# A helical minibinder against Spi-C

A tryptophan on a short strand is the landmark of this site on Spi-C, an ETS-family transcription factor, here from a percomorph fish. Around it lie a proline-rich loop and helical surfaces carrying both polar and nonpolar side chains. All structures and binding effects described here come from computation, and none has been measured in the laboratory.

Target sequence, possibly a single domain of the protein: GRRLRLFHFLFEMLQDPSMAHCLSWAPAPPGVFSFSSRNKDQVAALWGQRKGNKRPMTYQKMSRALRNYARSGHIFKVKKKLTYQFSRDTLTSLQKGHG

Starting binder, 64 residues: MKEIGRKIVKALRKDPPDLKKAKRYLKALKAMGPSEDKDIAMVKNLEIMIKLVKVKYESEKARQ

The binder initially engages the target through two helices. On helix 1, K2 lies against target S18, R6 and V9 against P17, and R13 against H98. On helix 3, K38, A41 and M42 cover target P17, A20 and H21, while I48 and M49 meet the tryptophan, W25. Binder N45 hydrogen-bonds to the backbone of that tryptophan, and K56 to target Q95. Each variant is made from, and compared with, the best design so far, the incumbent.

## The surfaces around target P17 and W25

R6I, on binder helix 1, makes predicted binding much weaker. The arginine rests against target P17, whereas the isoleucine variant cannot be placed reliably on the target. A short, β-branched side chain may be a poor replacement for arginine's long, flexible stem.

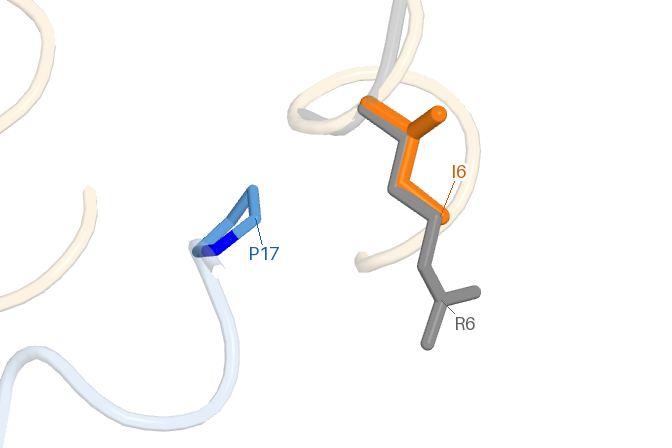
R6I overlaid on the incumbent's pose beside P17, with the old side chain gray, the new one orange and target residues blue. These views use one predicted model apiece and draw its polar contacts as dashes; some don't hold up in repeat predictions, and the text doesn't count them.

L52I, on helix 3, is also expected to hurt badly. Leucine only grazes target A26 and P27, yet its isomer leaves the complex without a well-defined arrangement. Such light contacts do not explain the loss, though isoleucine's lower helix propensity could contribute.

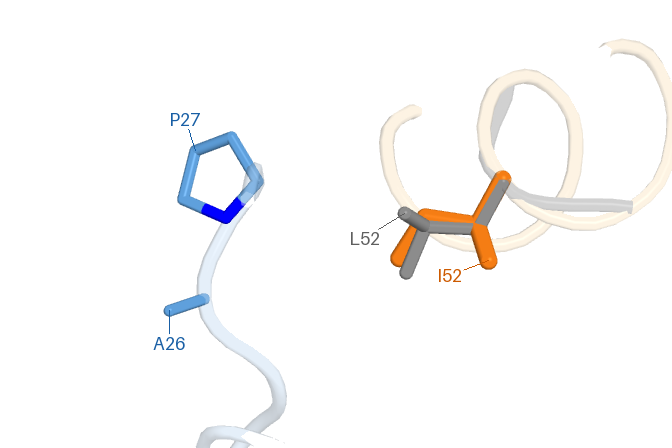
L52I laid onto the incumbent's pose, next to target A26 and P27.

With V9W/M49L, predicted affinity decreases sharply. Binder V9 sits against target P17 and M49 against W25, and the variant has no dependable binding mode. Tryptophan may crowd the first site, or leucine may fit the second poorly, but the two effects cannot be separated.

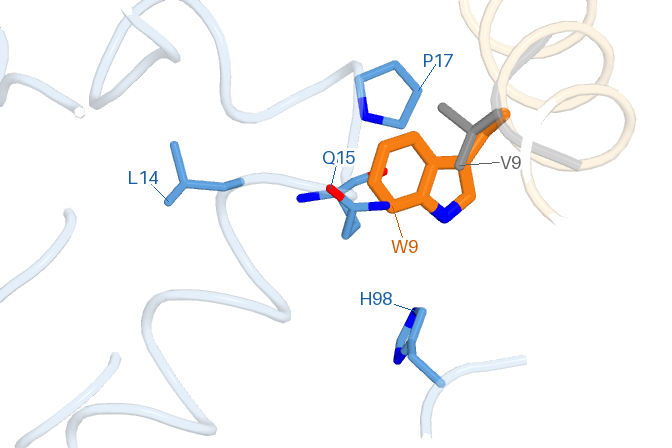
V9W superimposed on the incumbent's pose, with target L14, Q15, P17 and H98.

R6L is predicted to be very harmful. The modelled complex again becomes uncertain once the arginine beside target P17 is gone. Leucine suits a helix well, so β-branching alone cannot account for the trouble here, and arginine's length or charge seems more relevant.

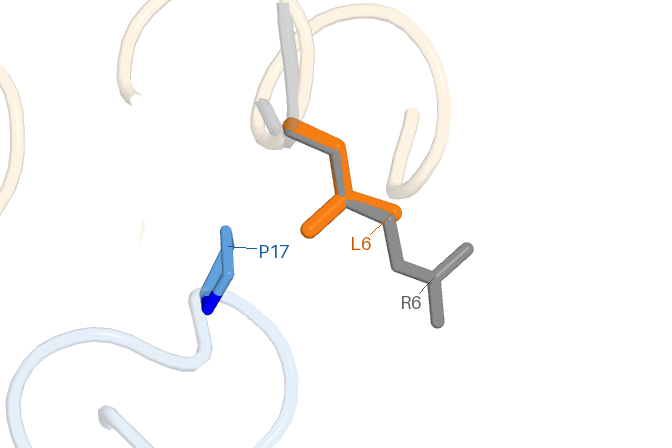
R6L near target P17, shown in the incumbent's pose.

Predicted binding is far weaker with I48W. Isoleucine on helix 3 fits against target W25 and P27, and no convincing placement emerges for the variant. There may be too little room for an indole where the target's strand runs into its loop.

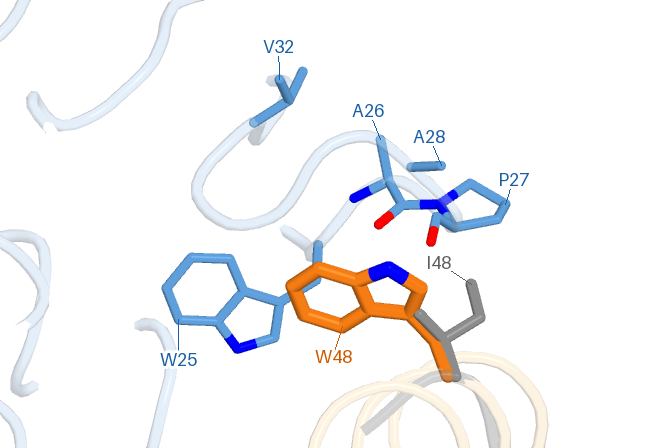
I48W overlaid on the incumbent's pose among target W25, A26, P27, A28 and V32.

M49R greatly decreases predicted affinity. Methionine offers target W25 a pliable, nonpolar surface, while arginine yields no contacts that can be trusted. Arginine can stack on tryptophan, but here the cost of partly burying a charge probably outweighs any such gain.

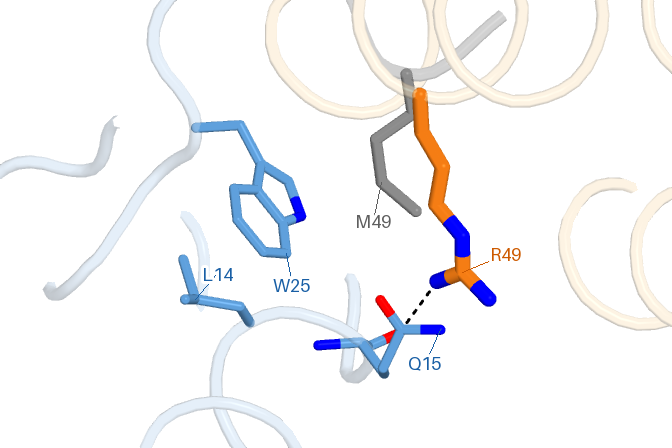
M49R with target L14, Q15 and W25.

## The polar rim and its neighbors

K38Q, early in binder helix 3, is expected to hurt considerably. The lysine lies along target H21, and with glutamine the binder's position is unresolved. The substitution both shortens the side chain and removes a charge, and either could matter.

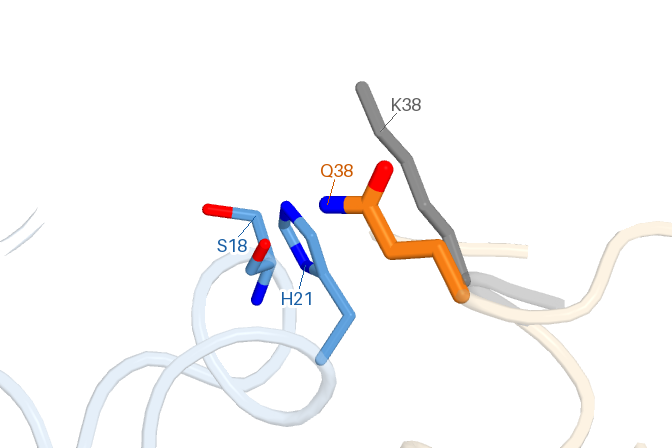
K38Q set in the incumbent's pose, near target S18 and H21.

D37E makes predicted binding stronger. Aspartate at this helix 3 position scarcely reaches target R38, whereas glutamate forms a salt bridge with it. Since the charge is unchanged, the likely benefit is the extra methylene, which brings the carboxylate within range of the guanidinium group. D37E is carried forward in the new incumbent.

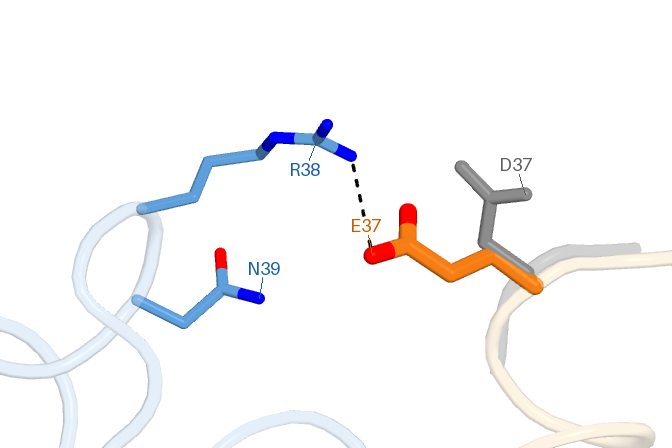
D37E beside target R38 and N39.

R13E, on helix 1, is predicted to be severely harmful. In the current incumbent, R13 makes only glancing contact with target Q15, which does little to explain why the variant lacks a settled placement. Charge reversal may disturb the local electrostatics, either across the interface or within the binder.

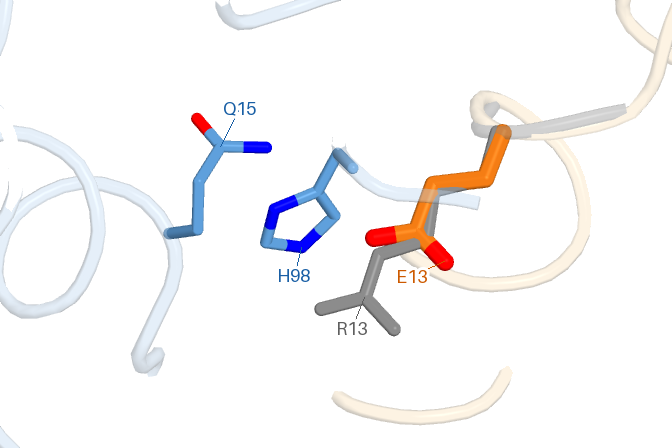
R13E laid onto the incumbent's pose, with target Q15 and H98.

For I48L, predicted affinity decreases steeply. Isoleucine's contacts with target W25 and P27 give way to an ill-defined complex. Leucine has the same volume, so bulk cannot be the whole story at position 48. Together with I48W, this suggests that shape matters and that hydrophobicity is not sufficient.

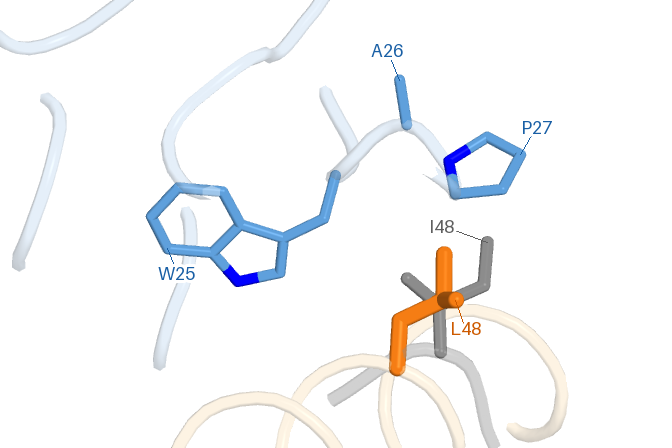
I48L alongside target W25, A26 and P27.

K38L is predicted to be harmless, leaving modelled binding about the same. The binder adopts a different pose, however: lysine contacts target H21, while leucine meets E12, Q15 and H98. The result therefore says little about whether leucine can do lysine's job at H21, and the incumbent keeps K38.

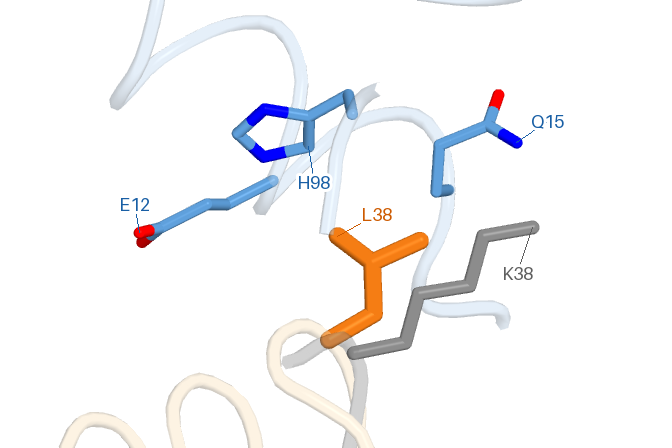
K38L with target E12, Q15 and H98, the old binder laid onto the new pose.

R6E leaves predicted binding much weaker. Arginine only brushes target P17 in this incumbent, but the glutamate variant cannot be positioned with any certainty. Two nonpolar replacements and an acidic one have now fared poorly, hinting that a long, positive side chain contributes more than its direct contact shows.

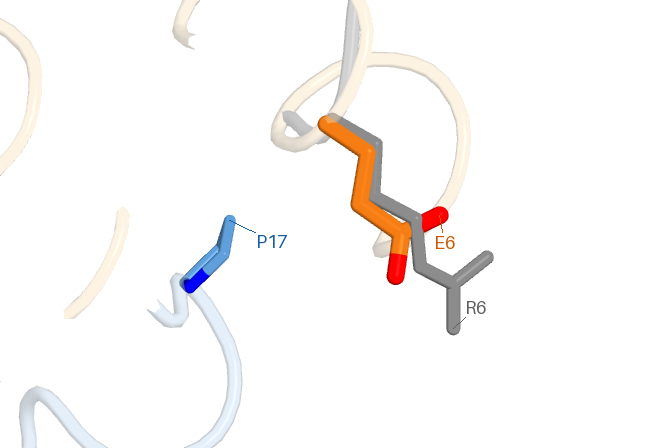
R6E superimposed on the incumbent's pose next to target P17.

E37Q is expected to hurt a great deal. Glutamate pairs with target R38, and its neutral amide counterpart gives no credible complex. Aspartate has the charge without the reach, and glutamine the reach without the charge, so the position appears to need both.

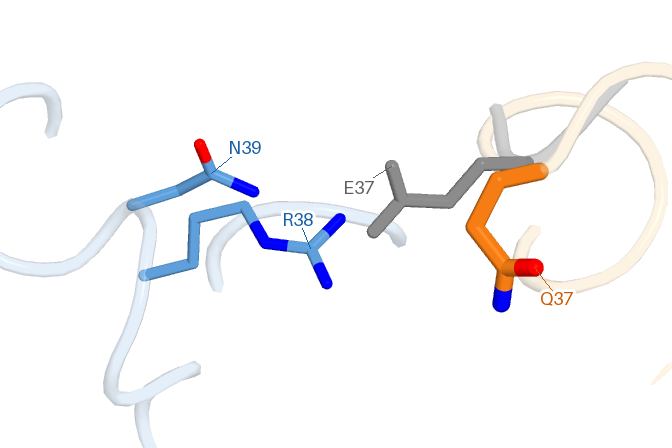
E37Q in the incumbent's pose, facing target R38 and N39.

K38R/I48L brings a large decrease in predicted affinity. The original residues contact target H21 and the W25/P27 surface, respectively, and the new ones have no reliably modelled partners. I48L is already very damaging alone, so we learn only that arginine at binder position 38 does not rescue it.

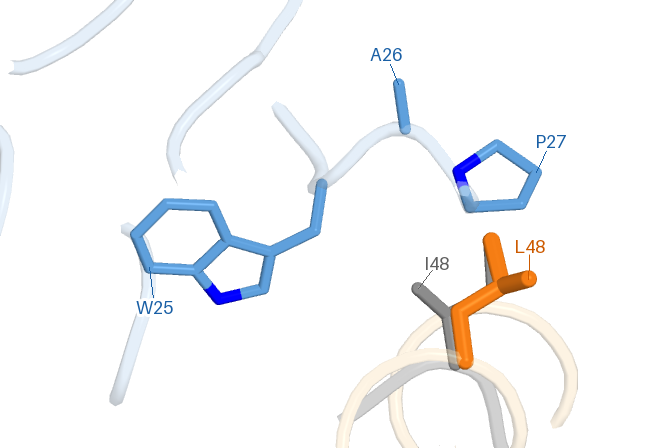
The I48L substitution of K38R/I48L, overlaid on the incumbent's pose with target W25, A26 and P27.

G5V/K38T is predicted to be highly harmful. Binder G5 sits at the fringe of target P17 and K38 against H21, and the variant finds no clear orientation. Both new residues are β-branched and could strain their helices, but neither is tested alone.

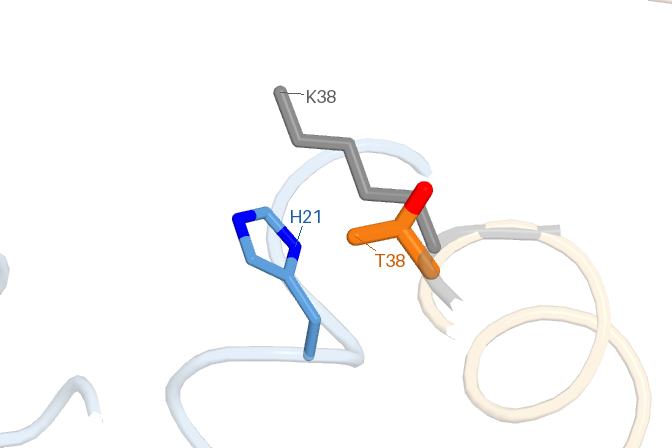
K38T laid onto the incumbent's pose beside target H21.

## The strand edge and flanking helices

With K2L/I48N, predicted affinity increases. On helix 1, K2 has only marginal contact with target S18 in the incumbent, whereas leucine settles against both P17 and S18. On helix 3, isoleucine's nonpolar contact with W25 and P27 is replaced by an asparagine that hydrogen-bonds to the W25 backbone and lies against A26 and P27. Elsewhere, binder N45 gains a hydrogen bond to the backbone of target L14, M49 reaches Q15, and L52 meets P30.

A strand edge offers backbone groups that a small amide can satisfy and that leucine cannot, while a proline ring is a natural partner for the leucine at position 2. Either substitution could supply the benefit, and both are carried forward.

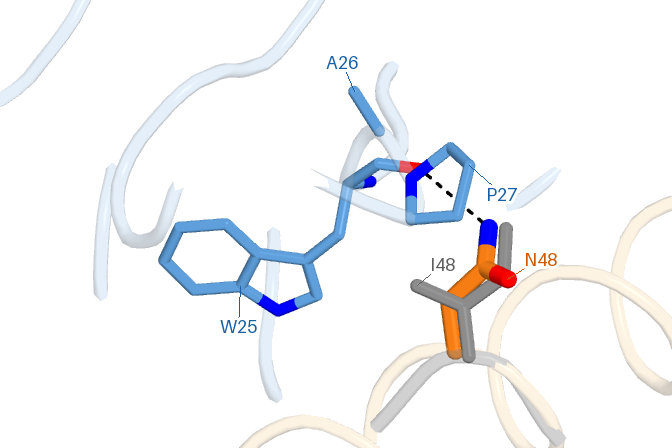
I48N with target W25, A26 and P27.

K56L, late in helix 3, is predicted to be helpful. In the incumbent, lysine simply rests against target Q95, while leucine contacts R88, L91 and Q95 along the target's C-terminal helix. L91 and the aliphatic stems of its polar neighbors plausibly make a good seat for a nonpolar side chain. In addition, the backbone of binder L12 hydrogen-bonds to Q95, V55 meets P30, and S59 hydrogen-bonds to R88. K56L joins the incumbent.

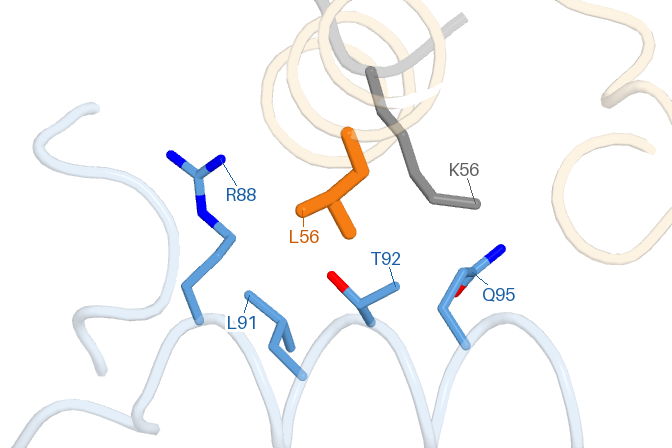
K56L among target R88, L91, T92 and Q95.

V9L/K38L makes predicted binding far weaker. The leucines keep their predecessors' target partners, P17 and H21, but other contacts disappear: binder R6 with P17, A41 with H21, and L56 with R88. The new side chains may shift the binder enough to loosen even distant packing. K38L was neutral only in an earlier incumbent and a different pose, so the loss cannot be assigned to V9L alone.

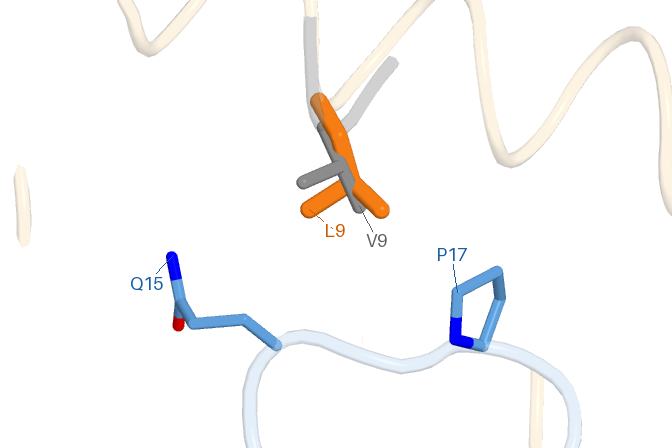
V9L beside target Q15 and P17.

## The whole interface

The best design overall is K2L/D37E/I48N/K56L, with much stronger predicted binding than the start and a confidently modelled interface.

Its sequence: MLEIGRKIVKALRKDPPDLKKAKRYLKALKAMGPSEEKDIAMVKNLENMIKLVKVLYESEKARQ

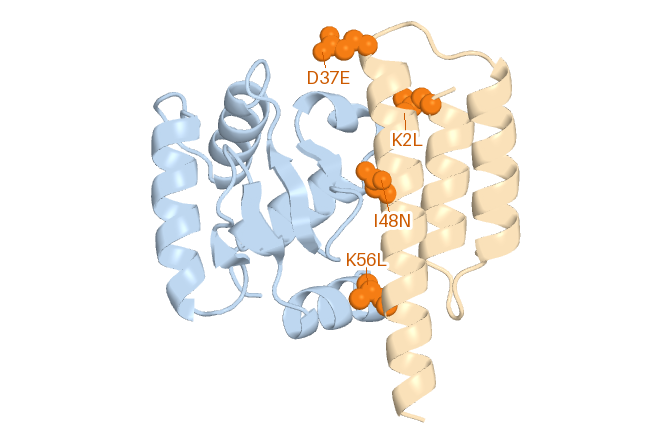
The final complex, with the target pale blue, the binder pale orange and the side chains that differ from the start as orange spheres.

The predictions favor a binder that pairs polar groups with the target's exposed backbone and surrounds them with close packing. At the center, the small amides of binder N45 and N48 hydrogen-bond to the backbone of target W25, while nonpolar M49 and L52 lie against that residue. Binder L2, R6, V9 and M42 gather around target P17, and A41 fits against A20 and H21. The support for L2 and N48 comes only as a pair.

The two ends of helix 3 call for different chemistry. Position 37 favors glutamate, with the charge and length to reach target R38, and position 56 favors leucine against the helix bearing target L91. The binder's basic residues R6, R13 and K38 are best retained, with R13 hydrogen-bonding to the backbone of target L94 in the final model and K38 lying along H21.

The predictions argue against acidic residues at binder positions 6 and 13, isoleucine or leucine at 6, glutamine at 37 or 38, tryptophan or leucine at 48, and arginine at 49. Enlarging V9 is suspect, although it is tested only in combination. Even a substitution as conservative as L52I is expected to be costly, so side-chain shape deserves as much attention here as polarity.